The starting design is a nanobody whose three binding loops rest on a largely aromatic surface of its target, a DUF6932 family protein from Alphaproteobacteria. None of these binders has been made or tested, so all structures and binding effects are predictions.

Target: MAIPQFNQHGLLPEGVHDCTFLEAQAFLCSNEHRSAIWARLQRFLDWAAAFPRPAAFLIDGSYVTDKPLPNDVDVIVDVTSCSTEQQKQWFAVWAEQHEFAKLTFSVDFYPFAIGLGSDFSAFFQYVRIEEALRRGIAPTVRKGILKVAR

Starting design: DVQLVESGGGLVQAGGSLRVSCAASGRTWMIFAMGWFRQAPGKEREFVAAISTYRGRTYYADSVKGRFTISRDSAKNTVYLQMNSLKPEDTAVYYCAATVLFGKPNVPREEQYQYWGQGTQVTVSS

Structure prediction before any mutation:
Amino acid sequence: MAIPQFNQHGLLPEGVHDCTFLEAQAFLCSNEHRSAIWARLQRFLDWAAAFPRPAAFLIDGSYVTDKPLPNDVDVIVDVTSCSTEQQKQWFAVWAEQHEFAKLTFSVDFYPFAIGLGSDFSAFFQYVRIEEALRRGIAPTVRKGILKVAR
Amino acid sequence: DVQLVESGGGLVQAGGSLRVSCAASGRTWMIFAMGWFRQAPGKEREFVAAISTYRGRTYYADSVKGRFTISRDSAKNTVYLQMNSLKPEDTAVYYCAATVLFGKPNVPREEQYQYWGQGTQVTVSS
């Protein structure tokens, strides 16, 4: 399904928006800078293929806003469907290599294993107070994130 | 899920010391930080101290800095709060809490914590 346009505040409308990898690429790569970040994200995903396959990757943070020059990409690695041993492996990968991934791919990744009974939106769809002030919106405003199918 | 069990509360004289413990079980690999909140009768629950499971960074409320020390035994999935120079105003139910990794949690903020223990009473007599 198509990704909705940014709202009047330059944010995705609230919700988790399913999209294909090609749809996300077309939507996010609006300039050369963003396309370079996308290329590094692809290298991150190739690197991440060495680890247990997660249920999904979700893209969050300023990269999924109208910000023209974001510095990095926030990636949620949904491991809720992984076995206990696979989850432990992903959290160990985070502990050992999240700084490497940040430096190498400009990706901040986070394994996420909280069960479905949690309010997922409370963890990932809030707008930080600094960003809300910069955009002139209430800090209670929720934003959207992308769930990328592979 | 994660379960948290506190122990070690009790009655102590002002100026004394007490150590409380919190053991975590279940899916403990999800835990980013464990810590302590306390609630005195008729008051709001307040942050006391926390320690991250990543690199052992510690956090303290101003009211306890220099008197309380938090530490972690990773092999036992247990955190300890050593409380020295106790004052009557430290009297409260002390709750263990854990937050999971989901970005950059604001560790002193109660709203960031998903798992809570039953609480253990600490009473400081004058």

Numbering is sequential along each chain, not by an antibody scheme. The binder's CDR1 (around positions 27–32) lies against the target helix bearing Phe91, CDR2 (53–55) sits near the target's Trp94, and CDR3 (100–114) reaches its Phe123 and Phe124. Mutations are always in the binder.

In CDR3, Phe102 packs against the target's Phe123 and Phe124, and Gln114 against Phe123. Is F102G+Q114N predicted to improve on the start? No, it is a step backward. Asn114 keeps its contact, but Gly102 only grazes the target's Tyr110, so lost aromatic packing may be the cost.

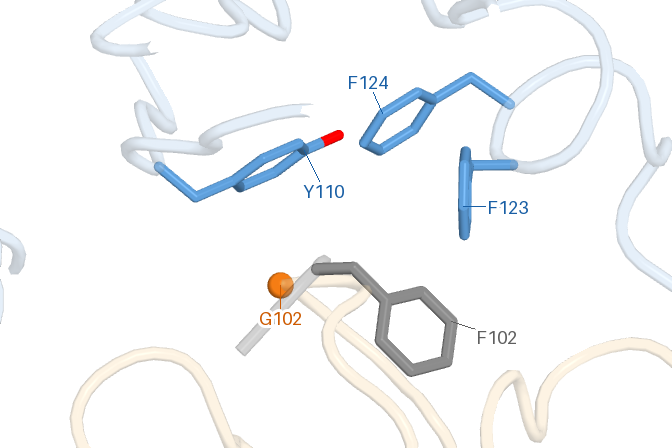
F102G near the target's Tyr110, Phe123 and Phe124, with the old side chain gray, the new one orange and target residues blue. These views use one predicted model apiece and draw its polar contacts as dashes; the description keeps to bonds found in a majority of the models.

The binder's Tyr54 hydrogen-bonds to the target's His98 and Glu99, while Leu101 touches the target's Phe91, Trp94, Tyr110 and Pro111. Does Y54P+L101V improve predicted binding? No, it declines. The binder shifts, Pro54 keeps only the target's Trp94, and Val101 moves to Phe123. The missing hydrogen bonds may contribute.

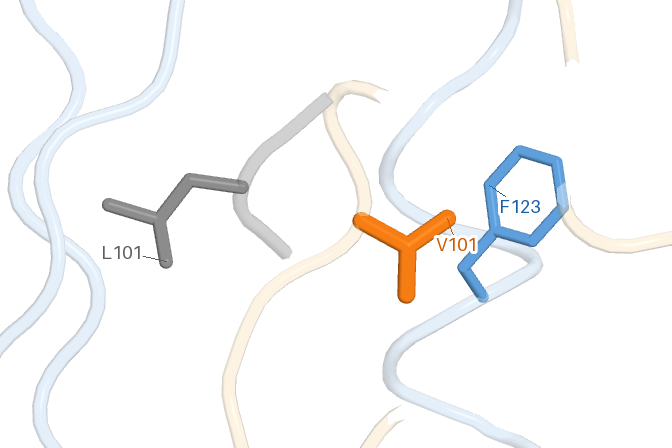
L101V near the target's Phe123, with the old binder overlaid on the new pose.

Trp29 lies along the target's Thr84, Gln87, Lys88 and Phe91; the binder's Asn106 has no lasting partner. Does W29Y+N106D favor or disfavor modelled binding? It favors binding and becomes the best design so far. Tyr29 preserves the contacts, while Asp106 hydrogen-bonds to the target's Tyr126 and forms a salt bridge with Arg128. That charge pairing plausibly helps.

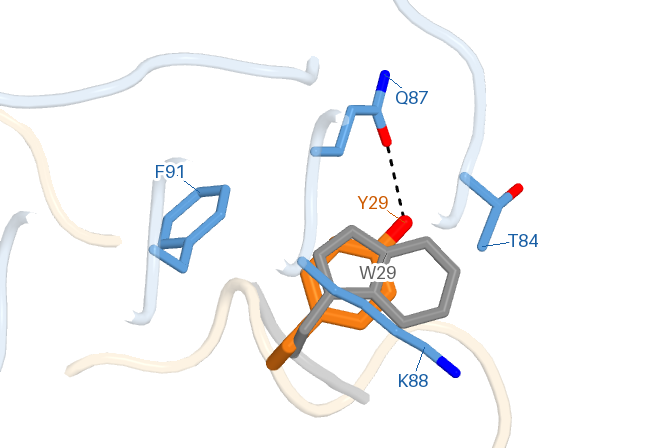
W29Y beside the target's Thr84, Gln87, Lys88 and Phe91.

Y29P+Y54D+D106A replaces the binder's ring on the Phe91 helix, its ring beside the target's Trp94, and that new salt bridge. Is predicted binding better, worse or the same? Far worse, with no reliable placement of the binder. Stripping contacts from every loop at once is probably too much.

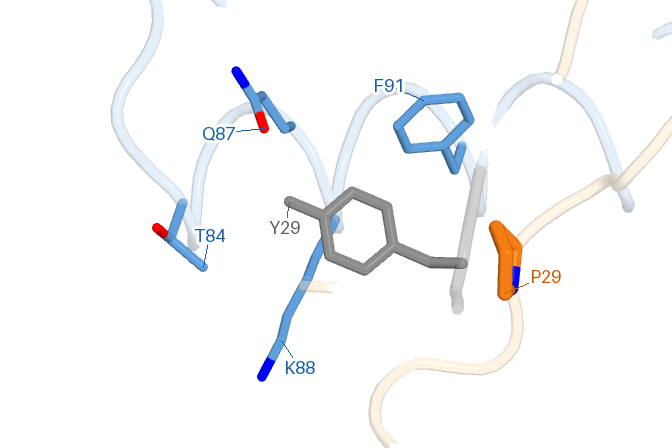
Y29P with the target's Thr84, Gln87, Lys88 and Phe91.

Leu101 sits among the target's aromatic rings, Lys104 pairs with the target's Asp108, and Gln112 hydrogen-bonds to its Tyr126. Is L101P+K104T+Q112L a predicted improvement? No, it falls behind. Pro101 covers less surface, Leu112 loses contact, and the salt bridges from binder positions 104 and 106 disappear, suggesting that CDR3's polar contacts matter.

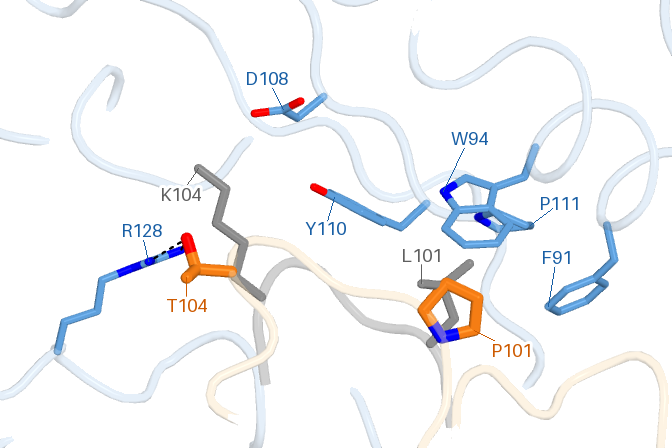
L101P and K104T with the target's Phe91, Trp94, Asp108, Tyr110, Pro111 and Arg128.

Tyr29 hydrogen-bonds to the target's Gln87, while Leu101 and Phe102 cover the target's Phe91/Trp94 and Phe123/Phe124 patches respectively. Does Y29F+L101V+F102G improve computed binding? Yes, and all three carry forward. Phe29 keeps its packing without the hydrogen bond, Val101 reaches the target's Phe124, and the binder's Phe32 gains Phe91. L101V and F102G each appeared in a losing candidate; together they may let the loop repack, with valine taking over part of phenylalanine's role.

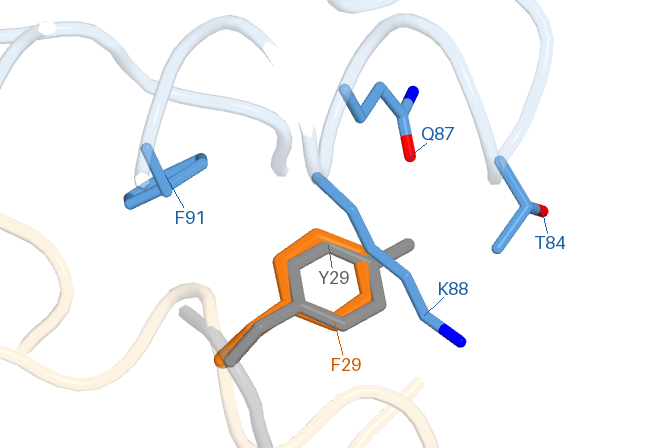
Y29F beside the target's Thr84, Gln87, Lys88 and Phe91.

Arg27 hydrogen-bonds to the target's Gln87 and Ala113 backbone; the binder's Val100 and Pro105 make little or no contact. Does R27M+V100A+P105D help or hinder predicted binding? It hinders it greatly, leaving the binder's position uncertain. Methionine cannot supply arginine's hydrogen bonds, though the other mutations could also disturb CDR3.

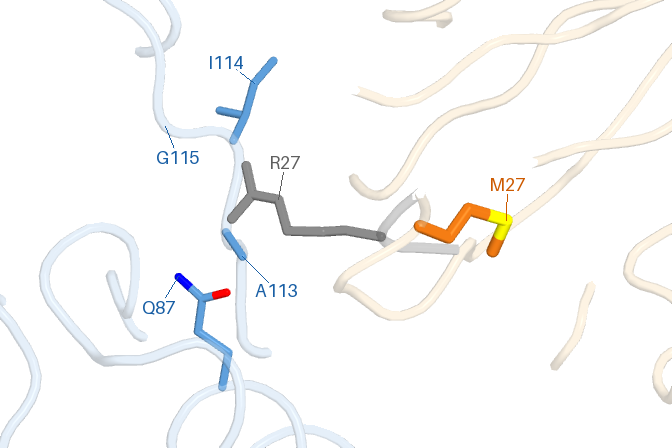
R27M near the target's Gln87 and Ala113, with the variant overlaid on the earlier pose.

Phe29 rests on the Phe91 helix, Gly102 brushes the target's Tyr110, and Lys104's backbone bonds to the target's Arg128. How does F29L+G102Q+K104R compare in predicted binding? Far worse. Gln102 finds the target's Phe112 and Arg104 its Asp74, but the binder shifts and Leu29 all but leaves the helix. The new contacts apparently cannot offset a loosened CDR1.

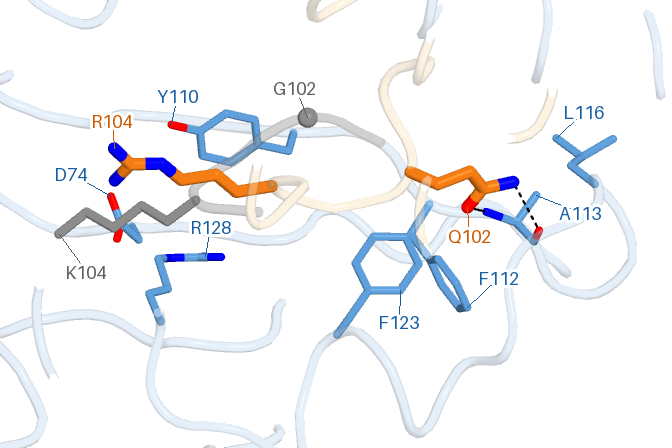
G102Q and K104R near the target's Asp74, Phe112 and Arg128, with the old binder overlaid on the new pose.

F29W+R109L changes that same helix contact and an arginine that hydrogen-bonds to the target's backbone at Val127 and Pro139. Is it expected to improve binding? No, it is a large step backward. Trp29 keeps most of the packing, while Leu109 touches only the target's Tyr126. Tryptophan already fitted in the starting design, making the lost hydrogen bonds the likelier cause.

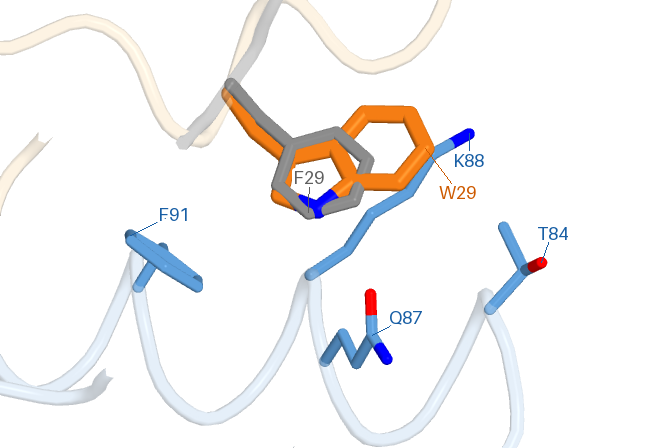
F29W beside the target's Thr84, Gln87, Lys88 and Phe91.

Phe32 nestles among the target's Phe91, Trp94, Tyr110 and Pro111, while Arg27 and Lys104 supply hydrogen bonds to the target. Does R27Y+F32L+K104Y improve modelled binding? No, it declines sharply, and no dependable binding arrangement emerges. Changing two CDR1 anchors together may be responsible.

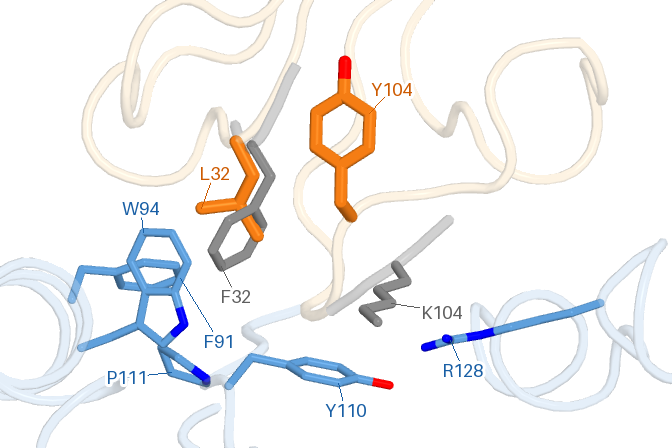
F32L and K104Y with the target's Phe91, Trp94, Tyr110, Pro111 and Arg128.

The binder's Thr53 has no steady partner, Tyr54 touches the target's Trp94, Ala95 and His98, and Lys104 bonds to the target's Arg128. Does T53W+Y54P+K104R favor predicted binding? It does, and becomes the best design so far. Trp53 packs against the target's Trp94, Pro54 retains Trp94 and Ala95, and Arg104 makes little contact. The added ring may compensate for the tyrosine, support that the earlier Pro54 candidate lacked.

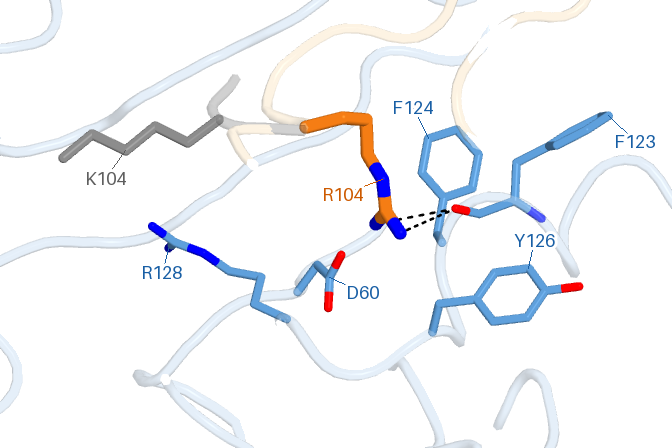
K104R near the target's Asp60, Tyr126 and Arg128.

R27V+F29T+G102A alters the binder's hydrogen bonds to the target's Gln87 and Ala113, its ring against Phe91, and the glycine near Tyr110. Is predicted binding better, worse or unchanged? Much worse, with no trustworthy placement. Short, branched side chains probably cannot match the reach of arginine and phenylalanine.

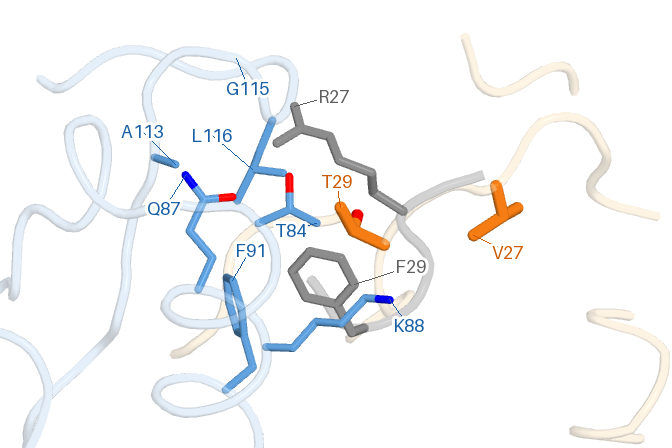
F29T and R27V near the target's Gln87, Phe91 and Ala113.

Pro54 touches the target's Trp94 and Ala95, Val101 its Phe123 and Phe124, and Pro105 just reaches its Arg128. Is P54N+V101P+P105V a predicted improvement? No, it is a major setback. Asn54 and Val105 make no lasting contact, the binder shifts, and Pro101 moves to the target's Phe91 and Trp94. It may be crowding the binder's Phe32, which loses Phe91.

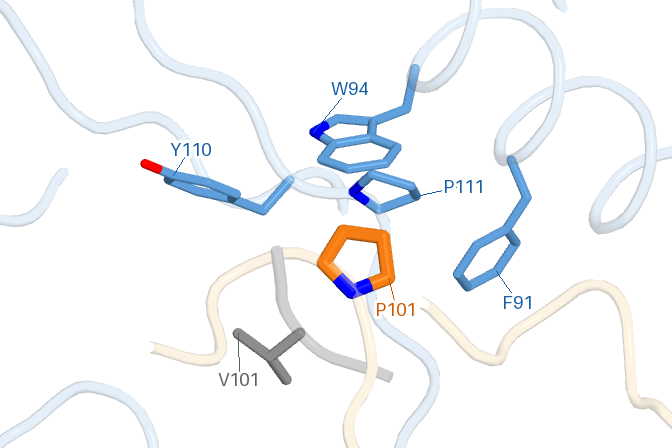
V101P near the target's Phe91, Trp94, Tyr110 and Pro111, with the old binder overlaid on the new pose.

Phe32 and Val101 occupy the target's Phe91/Trp94 and Phe123/Phe124 patches, while Arg55 skims its Glu99. Does F32W+R55Q+V101Y strengthen computed binding? No, it weakens it greatly. Trp32 loses the target's Phe91 and Pro111, Tyr101 switches to Phe91 and Trp94, and Gln55 has no partner. The larger rings seem to compete for one patch while vacating the other.

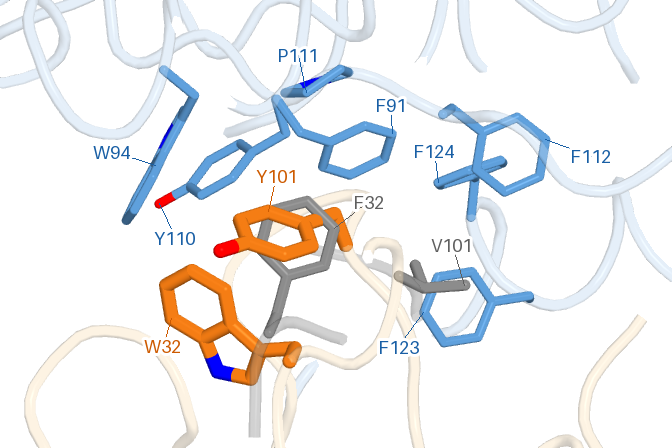
V101Y and F32W with the target's Phe91, Trp94, Phe123 and Phe124.

Gly103 grazes the target's Tyr110, Arg109 lies on its Ile129, and Gln114 on its Ile114 and Phe123. Does G103H+R109A+Q114F favor or disfavor predicted binding? It strongly disfavors it. His103 bonds to the target's Asp108 and Phe114 adds Phe120, but Ala109 hardly touches anything, and the binder shifts, loosening its Phe32 and Val101 contacts. The added bulk may displace more packing than it provides.

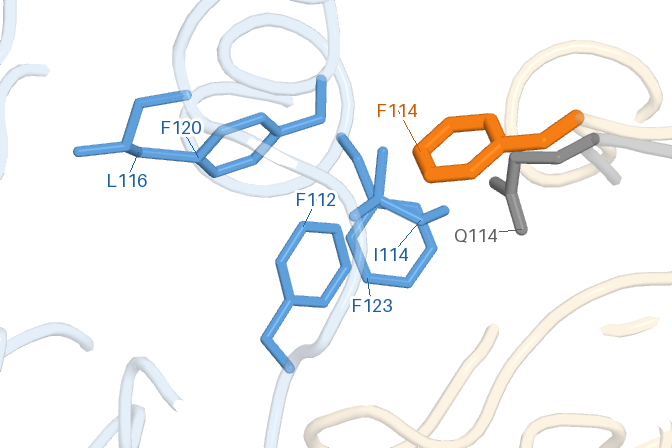
Q114F with the target's Ile114, Phe120 and Phe123.

The binder's Pro108 and Glu111 have no stable target contacts, and Gln114 still rests on the target's Ile114 and Phe123. Is P108G+E111M+Q114N better, worse or the same in predicted binding? Better, and it carries forward. Met111 packs on the target's Tyr126, Asn114 on Phe120 and Phe123, and the binder's Arg104 gains a salt bridge to the target's Asp60. Methionine suits an aromatic neighbor, and Gly108 may let the loop adjust, though no mutation is isolated.

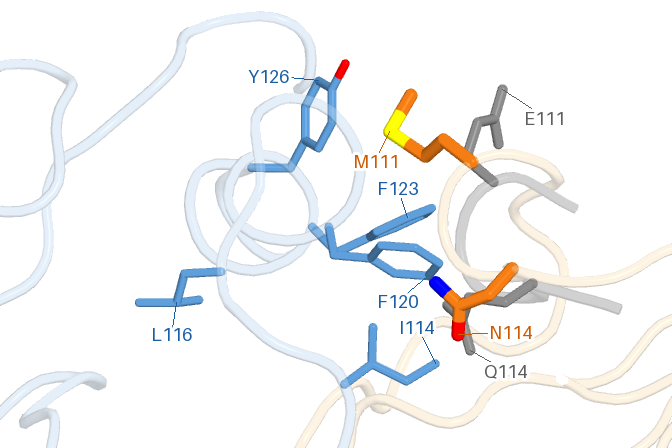
Q114N and E111M with the target's Phe120, Phe123 and Tyr126.

Arg27 now hydrogen-bonds only to the target's Gln87, and Pro54 packs on its Trp94 and Ala95. Is R27H+P54G expected to improve binding? No, it falls far behind. His27 loses contact, Gly54 scarcely reaches the target, and the binder's Trp53 comes away from Trp94. Histidine may be too short, and glycine too flexible to hold CDR2 in place.

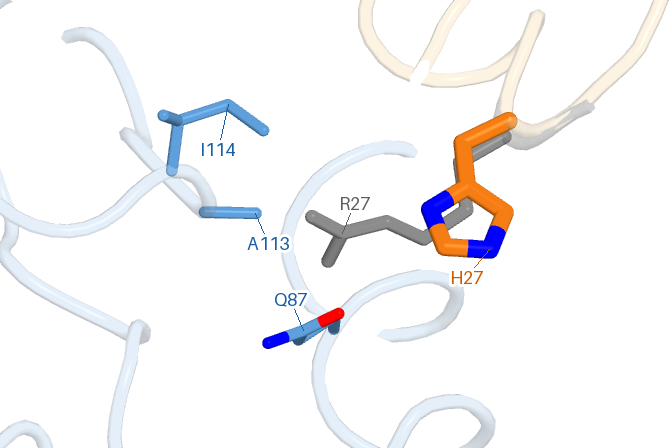
R27H near the target's Gln87, Ala113 and Ile114.

The best design overall comes from the P108G+E111M+Q114N candidate. It has a confidently modelled interface and is predicted to bind far better than the start.

Final design: DVQLVESGGGLVQAGGSLRVSCAASGRTFMIFAMGWFRQAPGKEREFVAAISWPRGRTYYADSVKGRFTISRDSAKNTVYLQMNSLKPEDTAVYYCAATVVGGRPDVGREMQYNYWGQGTQVTVSS

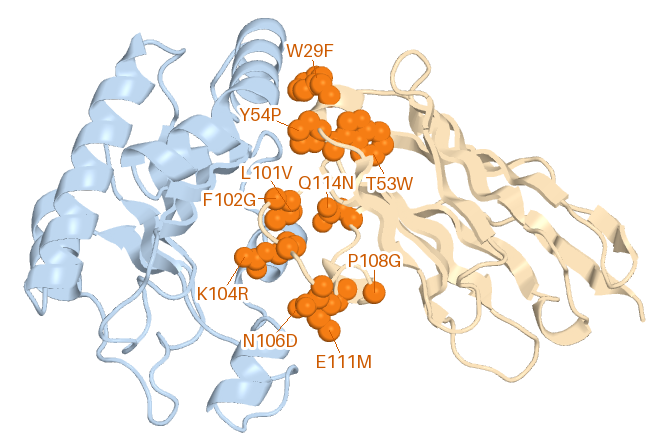
The final complex, with the target pale blue, the binder pale orange and side chains that differ from the start as orange spheres.

The predictions favor close packing over the target's aromatic patches. Around its Phe91 and Trp94, that means an aromatic ring at binder position 29, Met30, Phe32 and the Trp53–Pro54 pair. At its Phe123 and Phe124, they favor compact Val101 followed by Gly102, with Asn114 alongside, while Met111 covers the target's Tyr126.

Polar contacts complete the favored interface: the binder's Arg27 meets the target's Gln87, Arg55 meets Glu99, Arg104 meets Asp60, and Asp106 and Arg109 bond to the target's backbone around Val127 and Ile129. The predictions argue against replacing Arg27 or Arg109, putting a nonaromatic residue at 29, or adding bulk at 101–103. Because every candidate combined mutations, these preferences are inferences, and several depend on the neighboring residues.